# Recognizing a helical patch on ATP synthase subunit delta

A lone histidine marked one edge of a largely hydrophobic patch on ATP synthase subunit delta from Waddlia chondrophila, the target of a 66-residue minibinder.

Target sequence, possibly a single domain of the protein: MTKASTKYAGILFFLALKKQELETYLFQLQEIKKITSNTHLQEAFASPLVPLQAKKNVLELLFKDKVKEEILLFLKILTEQKKISLITEVIEEFSIKMKKQMGILSIKLISAEKIDEENKLLLQNKLEAKYNKKIEFYEEQSSKIIGGMILLFPNGKILDKSLKTCLEHLRKHLKKGKRHAA

Starting binder: MSKEEKKFKKLVKKVKKEVKKLYKAKGREYSEERAEKFIELAEYLASQGFSPEAIVKVIVMFFAYQ

Predicted starting complex, target first:
Amino acid sequence: MTKASTKYAGILFFLALKKQELETYLFQLQEIKKITSNTHLQEAFASPLVPLQAKKNVLELLFKDKVKEEILLFLKILTEQKKISLITEVIEEFSIKMKKQMGILSIKLISAEKIDEENKLLLQNKLEAKYNKKIEFYEEQSSKIIGGMILLFPNGKILDKSLKTCLEHLRKHLKKGKRHAA
Amino acid sequence: MSKEEKKFKKLVKKVKKEVKKLYKAKGREYSEERAEKFIELAEYLASQGFSPEAIVKVIVMFFAYQ
């Protein structure tokens, strides 16, 4: 990655953050990356034989109805500065900044039986509120789980909500002793 | 022939026709190899949901100067 691509990605990220449109910018920049990944299109934009106005007109044809006006303007500025070849790097760096900002937490669910969708949604909402992150579930069924579920976090943290573990916690609580009633 | 195959054949035919017109207008020989590259671009843009009219315009704009 070049210092120039880092600078441009930072400018786009700051603008998107100020406007509270980070997700919109990411989606539209990914569409630009997808369309501009074609090598023949890249060669045409890089060609010194193609006038600047023709390159700008093509940007209008491809993106006017797909991206915000300020993003289209940004593409035109890159083209004017003969730096449109950096666009893939700029978008990749923006994507990295977005993933870091948005924080997606992937959690493995281990259970004896498939978890119904209503309970899964309730769990997702609770975890999203608790961790202030978007939650993605990967489900796995295991015959070693009698009831309930186990949650495996990416950092190695384990939340064991199995029936076996709940009963063990209750047993420990009872063994901790009884106080004499007054 | 499916409806989608028929539409794609029309796009390819239209792209080839416009490229040949540009070669003739510039006094250049039509190159099937070069035309194949523009057809590949047209196929890619079609897969991205662009209209045949927009695709032809993009190809004509870029080819007119090469």
């Amino acid at each position: 990655m070049t210092k120039a691509s880092t600078k441009y990605a930072g400018i786009l990220f700051f603008l998107a953050l100020k406007k509270q449109e980070l997700e919109t910018y990411l989606f539209q920049l990914q569409e630009i990356k997808k369309i501009t990944s074609n090598t023949h299109l890249q060669e045409a934009f890089a060609s010194p034989l193609v006038p600047l106005q023709a390159k700008k007109n093509v940007l209008e044809l491809l993106f006017k109805d797909k991206v915000k006006e300020e993003i289209l303007l940004f593409l035109k500025i890159l083209t004017e500065q003969k730096k449109i070849s950096l666009i893939t790097e700029v978008i990749e760096e923006f994507s990295i900044k977005m993933k870091k900002q948005m924080g997606i937490l992937s959690i493995k669910l281990i259970s004896a039986e498939k978890i119904d969708e209503e309970n899964k949604l309730l769990l997702q909402n609770k975890l999203e509120a608790k961790y202030n992150k978007k939650i993605e579930f990967y489900e796995e069924q295991s015959s070693k789980i009698i009831g309930g579920m186990i949650l495996l976090f990416p950092n190695g943290k384990i939340l064991d909500k199995s029936l076996k573990t709940c009963l063990e916690h209750l047993r420990k609580h009872l063994k901790k002793g009884k106080r004499h009633a007054a | 022939m499916s409806k989608e195959e028929k539409k794609f054949k029309k796009l390819v035919k239209k792209v080839k026709k416009e490229v040949k017109k540009l070669y003739k207008a510039k006094g250049r020989e039509y190159s099937e190899e070069r035309a194949e590259k523009f057809i590949e671009l047209a196929e890619y843009l079609a897969s991205q949901g662009f209209s045949p009219e927009a695709i032809v315009k993009v190809i004509v704009m870029f080819f007119a100067y090469q």

All structures and binding outcomes here were computed, and none was tested by experiment. Each step edited the best design so far, called the reference, and was compared with it.

## The aromatic anchor and the connecting loop

The first step, F62Y, changed a helix 3 residue that nestled among the target's Leu41, Ala44, Phe45, Val50 and Val58. The edit was predicted to weaken binding and was dropped. No reliable arrangement of the complex emerged, perhaps because burying a hydroxyl in such nonpolar surroundings costs hydration.

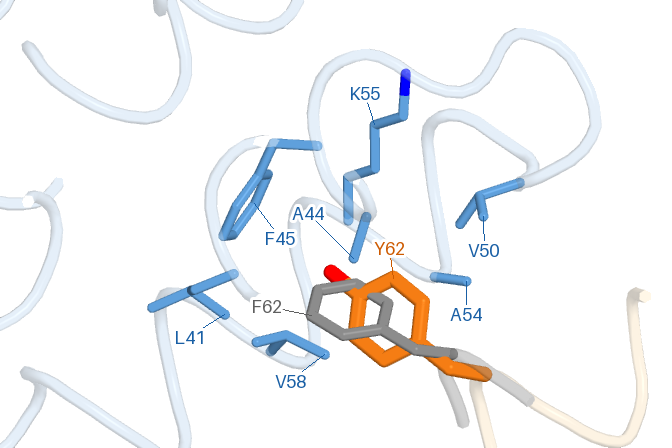
F62Y, with the old side chain in gray, the new one in orange and target residues, including Leu41, Phe45 and Val58, in blue. Here and below, any dashes link polar atoms that lie close in one sampled model; the text goes by what most predictions agree on, which may be fewer bonds.

K9L replaced a helix 1 lysine that had no lasting contact with the target. Predicted binding was essentially unchanged, and the reference stood. The leucine also stayed clear of the target. Elsewhere, the binder's Tyr44 lost a hydrogen bond to target Ser37 and its Gln48 left target Lys34, suggesting that neither contact mattered much.

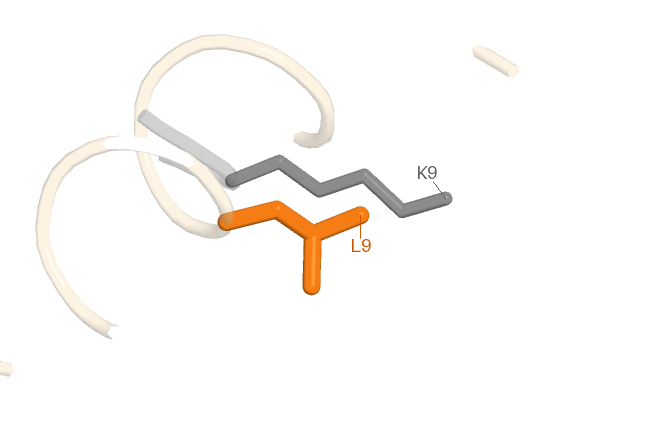
K9L, with no target residue near enough to draw.

The next step paired F50R with M61I. The binder's loop residue Phe50 had rested against target Ile35, Leu62 and Lys66, and its Met61, in helix 3, against target Asn57, Val58 and Leu61. The pair was predicted to strengthen binding and became the reference.

Arg50 kept the phenylalanine's partners and added a hydrogen bond to the backbone of target Leu62, despite the like charge of Lys66 nearby. Ile61 settled against target Ala54 and Val58. Arginine may have suited this rim by combining a nonpolar stem with a polar tip, but either edit could have supplied the gain.

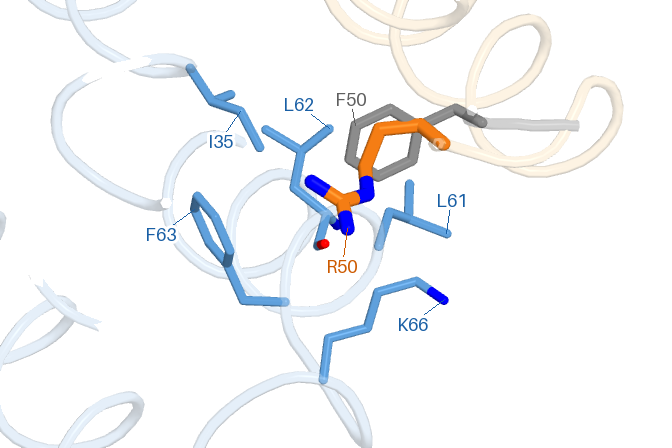
F50R beside target Ile35, Leu62 and Lys66.

## The central helical face

L41I and I61F came together. The binder's Leu41, in helix 2, had touched target His40 and Leu41, while its Ile61 lay against target Ala54 and Val58. A large predicted loss followed, and both edits were discarded. The complex could not be modelled with confidence. Branching nearer the backbone at 41 or a bulky ring at 61 might have spoiled the fit.

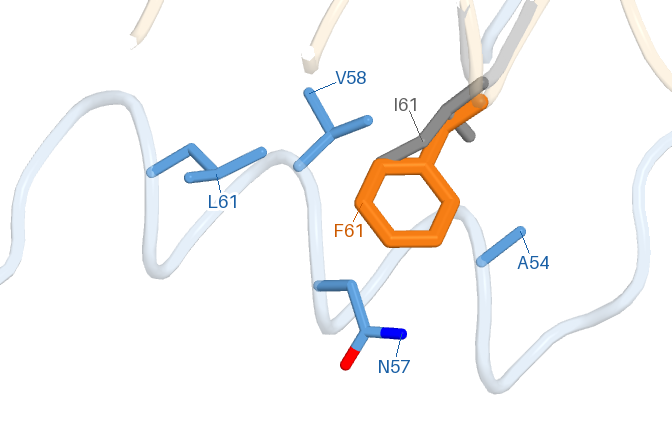
I61F among target Ala54, Asn57, Val58 and Leu61.

A54T altered a helix 3 alanine that only grazed target Leu61. It made no appreciable difference to predicted binding and was not kept. Threonine made fuller contact with that leucine, while the binder's Arg50 slipped off target Ile35, so the changes may have offset each other.

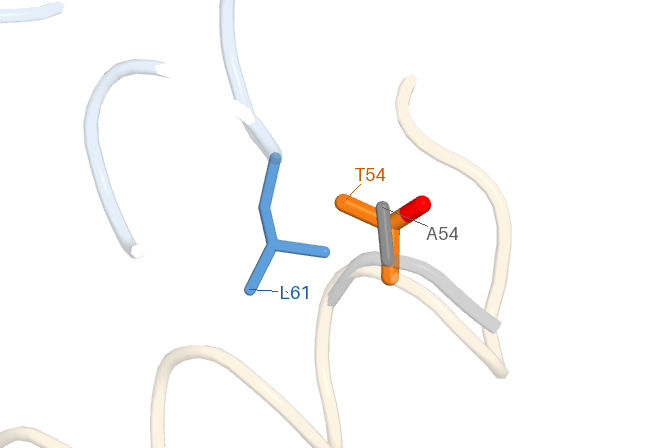
A54T next to target Leu61.

E40H and V58Y changed the binder's Glu40, which hydrogen-bonded to target His40, and its Val58, which sat against target Val58, Leu61 and Leu62. This variant was expected to be a much weaker binder and was set aside. Its placement was uncertain. Tyrosine may have crowded a site fitted to valine, although losing the glutamate could also have mattered.

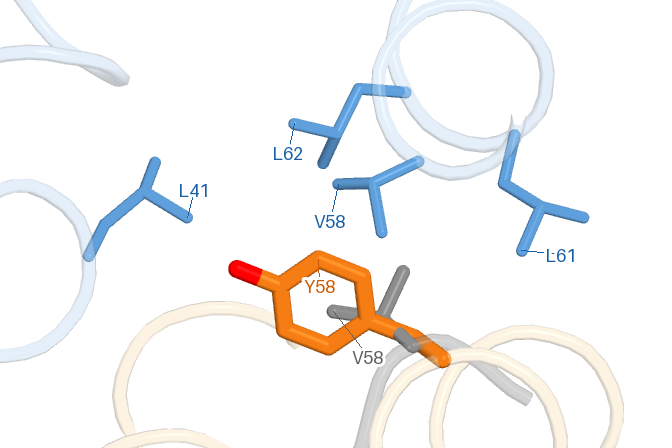
V58Y facing target Leu41, Val58, Leu61 and Leu62.

L45Y replaced a helix 2 leucine that leaned on target Leu62. This single edit was predicted to weaken binding greatly, so the leucine stayed. The model offered no trustworthy binding geometry. A longer, rigid ring with a polar tip was probably hard to accommodate between the helices.

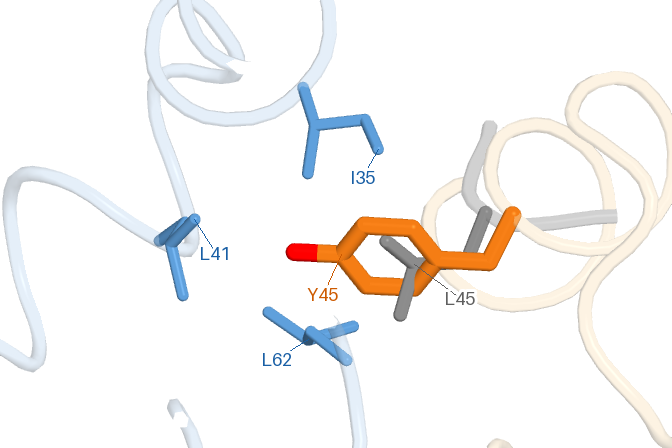
L45Y near target Ile35, Leu41 and Leu62.

## The aromatic contacts and the charged rim

Y44N and Y65M changed residues on opposite flanks. The binder's Tyr44 had lain along target Lys34, Ile35 and Asn38, hydrogen-bonding to the Lys34 backbone, and its Tyr65 had covered target Val50, Pro51 and Ala54. The result was a large predicted loss, and neither edit was retained. No dependable complex was obtained. Giving up broad ring surfaces was a plausible cause, though the share of each edit was unknown.

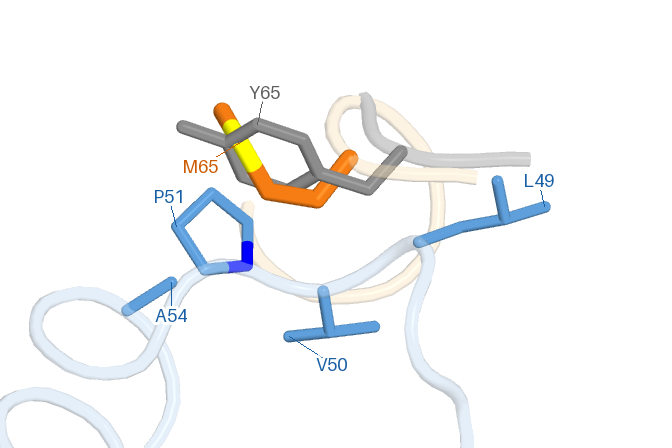
Y65M beside target Leu49, Val50, Pro51 and Ala54.

Another step combined Y44N with F62N, removing the binder's ring beside target Lys34, Ile35 and Asn38 and its ring in the pocket around target Phe45. The design was expected to be a far weaker binder and was rejected. Its position on the target was again unresolved. Small, polar asparagines would likely have left hydrophobic surface uncovered, but neither was tried alone.

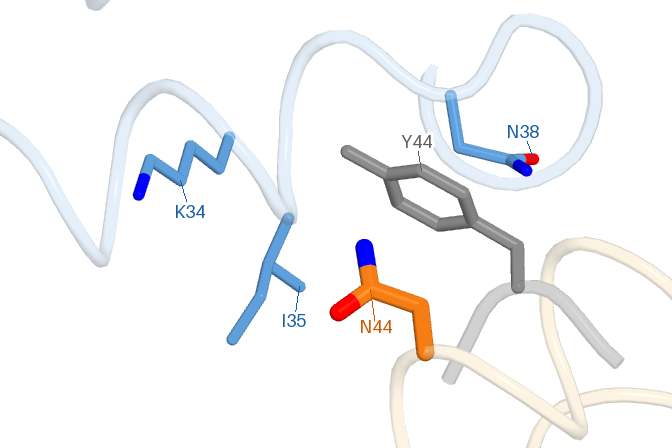
Y44N alongside target Lys34, Ile35 and Asn38.

R50M accompanied F62W. The binder's Arg50 had contacted target Ile35, Leu62 and Lys66, and its Phe62 had occupied the pocket around target Phe45. Together the edits were predicted to weaken binding sharply, leaving the reference in place.

Met50 touched only target Leu62, without the backbone hydrogen bond. Trp62 kept most of the pocket but exchanged target Leu41 for Lys55, and the binder's Val58 came off target Leu62. The larger ring may have shifted the helices, or the arginine may have been missed.

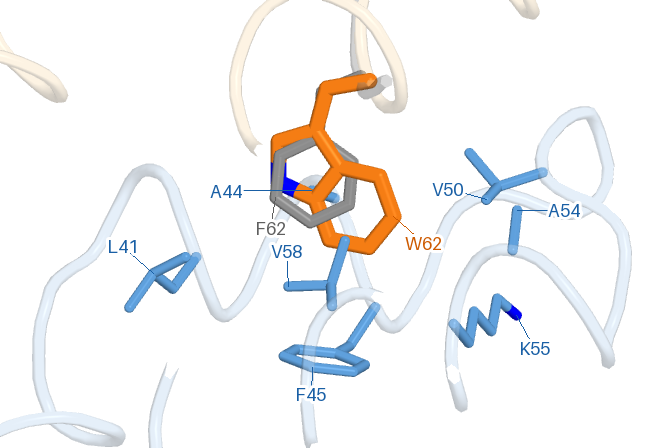
F62W among target Leu41, Ala44, Phe45, Val50, Lys55 and Val58.

K37R changed a helix 2 lysine lying against target His40. Predicted binding held about level, and the edit was not adopted. Arginine made the same contact, so either long, basic side chain apparently served at this edge.

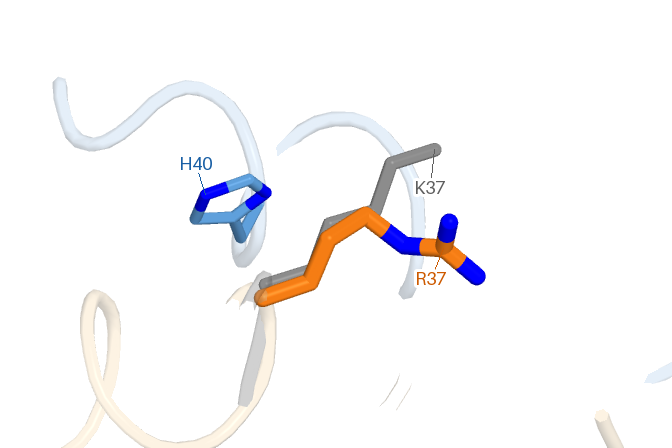
K37R next to target His40.

L45F and R50K changed binder residues that both touched target Leu62, with Arg50 also bonding to its backbone and reaching target Ile35 and Lys66. A large loss was predicted, and the pair was dropped. The binder could not be placed reliably. Since tyrosine alone had fared similarly at 45, ring bulk there was the likelier cause, although lysine also lacked arginine's broad hydrogen-bonding head.

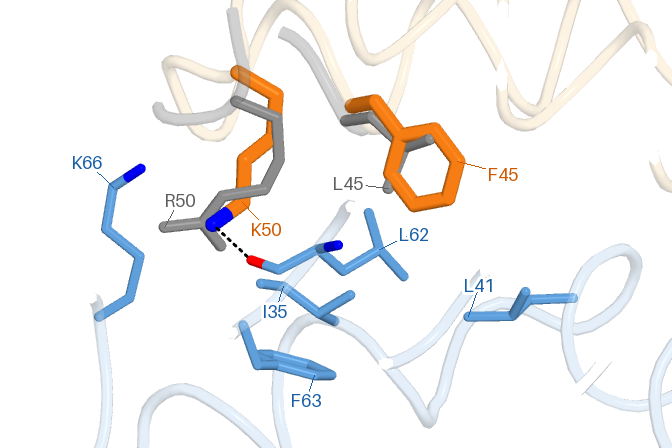
R50K and L45F near target Ile35, Leu41, Leu62, Phe63 and Lys66.

## The flank and the positions beyond it

F8L was made with Y44F. The binder's Phe8, in helix 1, had no persistent target contact, while its Tyr44 lay on target Lys34, Ile35 and Asn38 and bonded to the Lys34 backbone. The variant was expected to be a stronger binder and became the reference.

Phe44 kept Ile35 and Asn38 but lost both interactions with Lys34, which the binder's Gln48 now touched. The binder's Arg50 also eased off the surface of target Leu62. The hydroxyl thus seemed dispensable, though the gain could have come from Leu8 acting through the binder's fold.

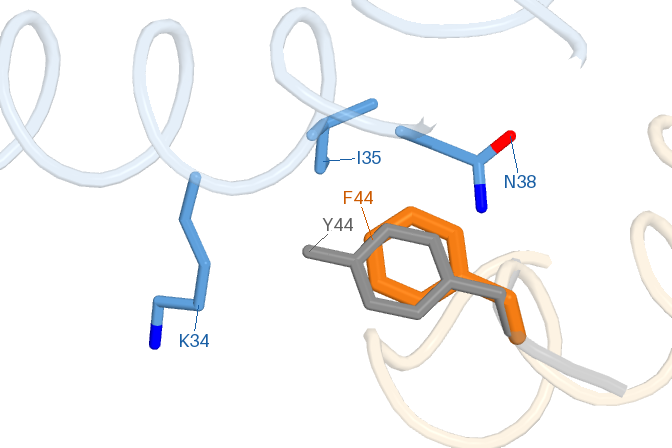
Y44F beside target Lys34, Ile35 and Asn38.

F63A shortened a helix 3 residue that made no regular contact with the target. It brought a predicted gain and was carried forward. Alanine made no contact either, but the binder's Arg50 returned to rest on target Leu62. The contacts did not clearly explain the gain, and alanine's preference for helices was only one possibility.

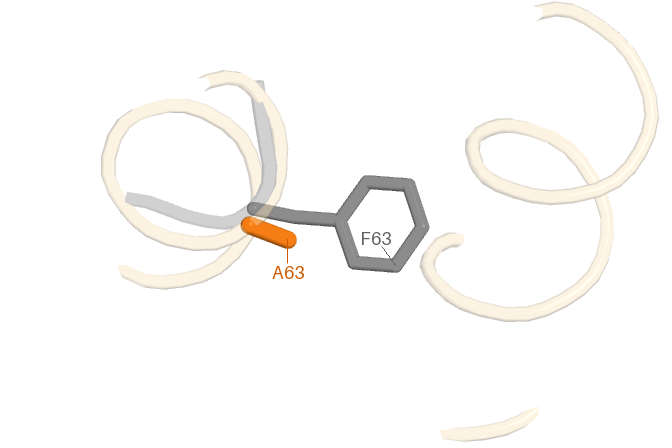
F63A, with no target residue within drawing distance.

R50M was then paired with V58Y. In this reference, the binder's Arg50 formed a salt bridge with target Glu31 besides its contacts with Ile35, Leu62 and Lys66, and the binder's Val58 met target Val58, Leu61 and Leu62. The combination was predicted to weaken binding severely and was discarded.

Met50 touched target Leu61 and Leu62 but lost the salt bridge and backbone hydrogen bond. Tyr58 left target Leu62, reached Ala54 and hydrogen-bonded to Asn57. Meanwhile the binder's Lys57, Ile61 and Phe62 lost hold of target Leu61, Val58 and Leu41, respectively. The tyrosine may have displaced helix 3, although both edits had appeared only in pairs.

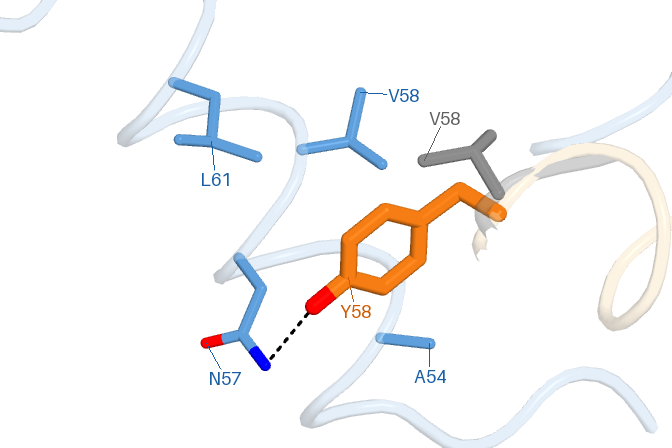
V58Y near target Ala54, Asn57, Val58 and Leu61, with the old binder laid onto the new pose.

V12L in helix 1 and E29P in a loop changed binder residues with no sustained target contact. Predicted binding stayed much the same, and neither was kept. The new side chains also remained off the interface, which probably explained their lack of effect.

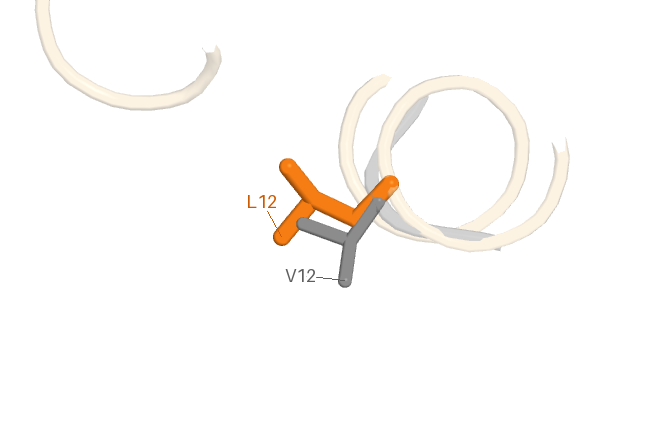
V12L, with no target residue close enough to show.

## The interface as a whole

The best design carried F8L, Y44F, F50R, M61I and F63A. It was expected to be a much stronger binder than the start, and its interface was modelled with confidence.

Final binder: MSKEEKKLKKLVKKVKKEVKKLYKAKGREYSEERAEKFIELAEFLASQGRSPEAIVKVIVIFAAYQ

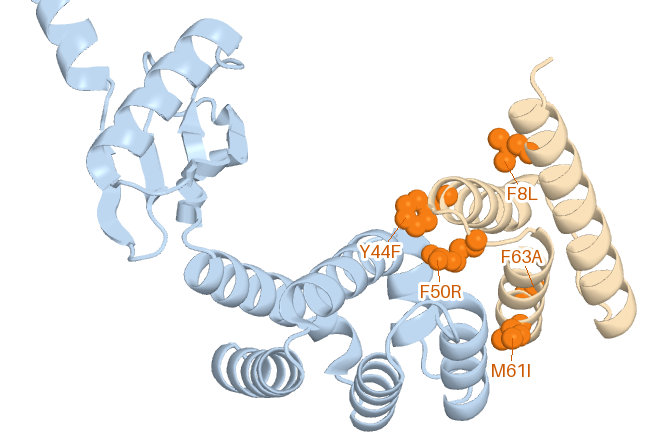
The final complex, with the target in pale blue, the binder in pale orange and side chains differing from the start as orange spheres.

The predictions favored a close-fitting hydrophobic center: binder Phe62 in the pocket around target Phe45, with aliphatic Leu41, Leu45, Val58 and Ile61 covering the target's neighboring leucines and valine. On the flanks they favored rings, with binder Phe44 over target Ile35 and Asn38, and binder Tyr65 over target Leu49, Val50 and Pro51. At the rim, the preferred design used Arg50 to reach target Glu31 and the Leu62 backbone, and Glu40 with a long basic residue at 37 to meet target His40. Away from the interface, it carried Leu8 and a small residue at 63.

The clearest things to avoid, by these predictions, were tyrosines at binder positions 45 and 62. Evidence from paired edits, which was less certain, also argued against rings at 58 and 61, phenylalanine at 45, tryptophan at 62, asparagine at 44 or 62, and methionine or lysine at 50.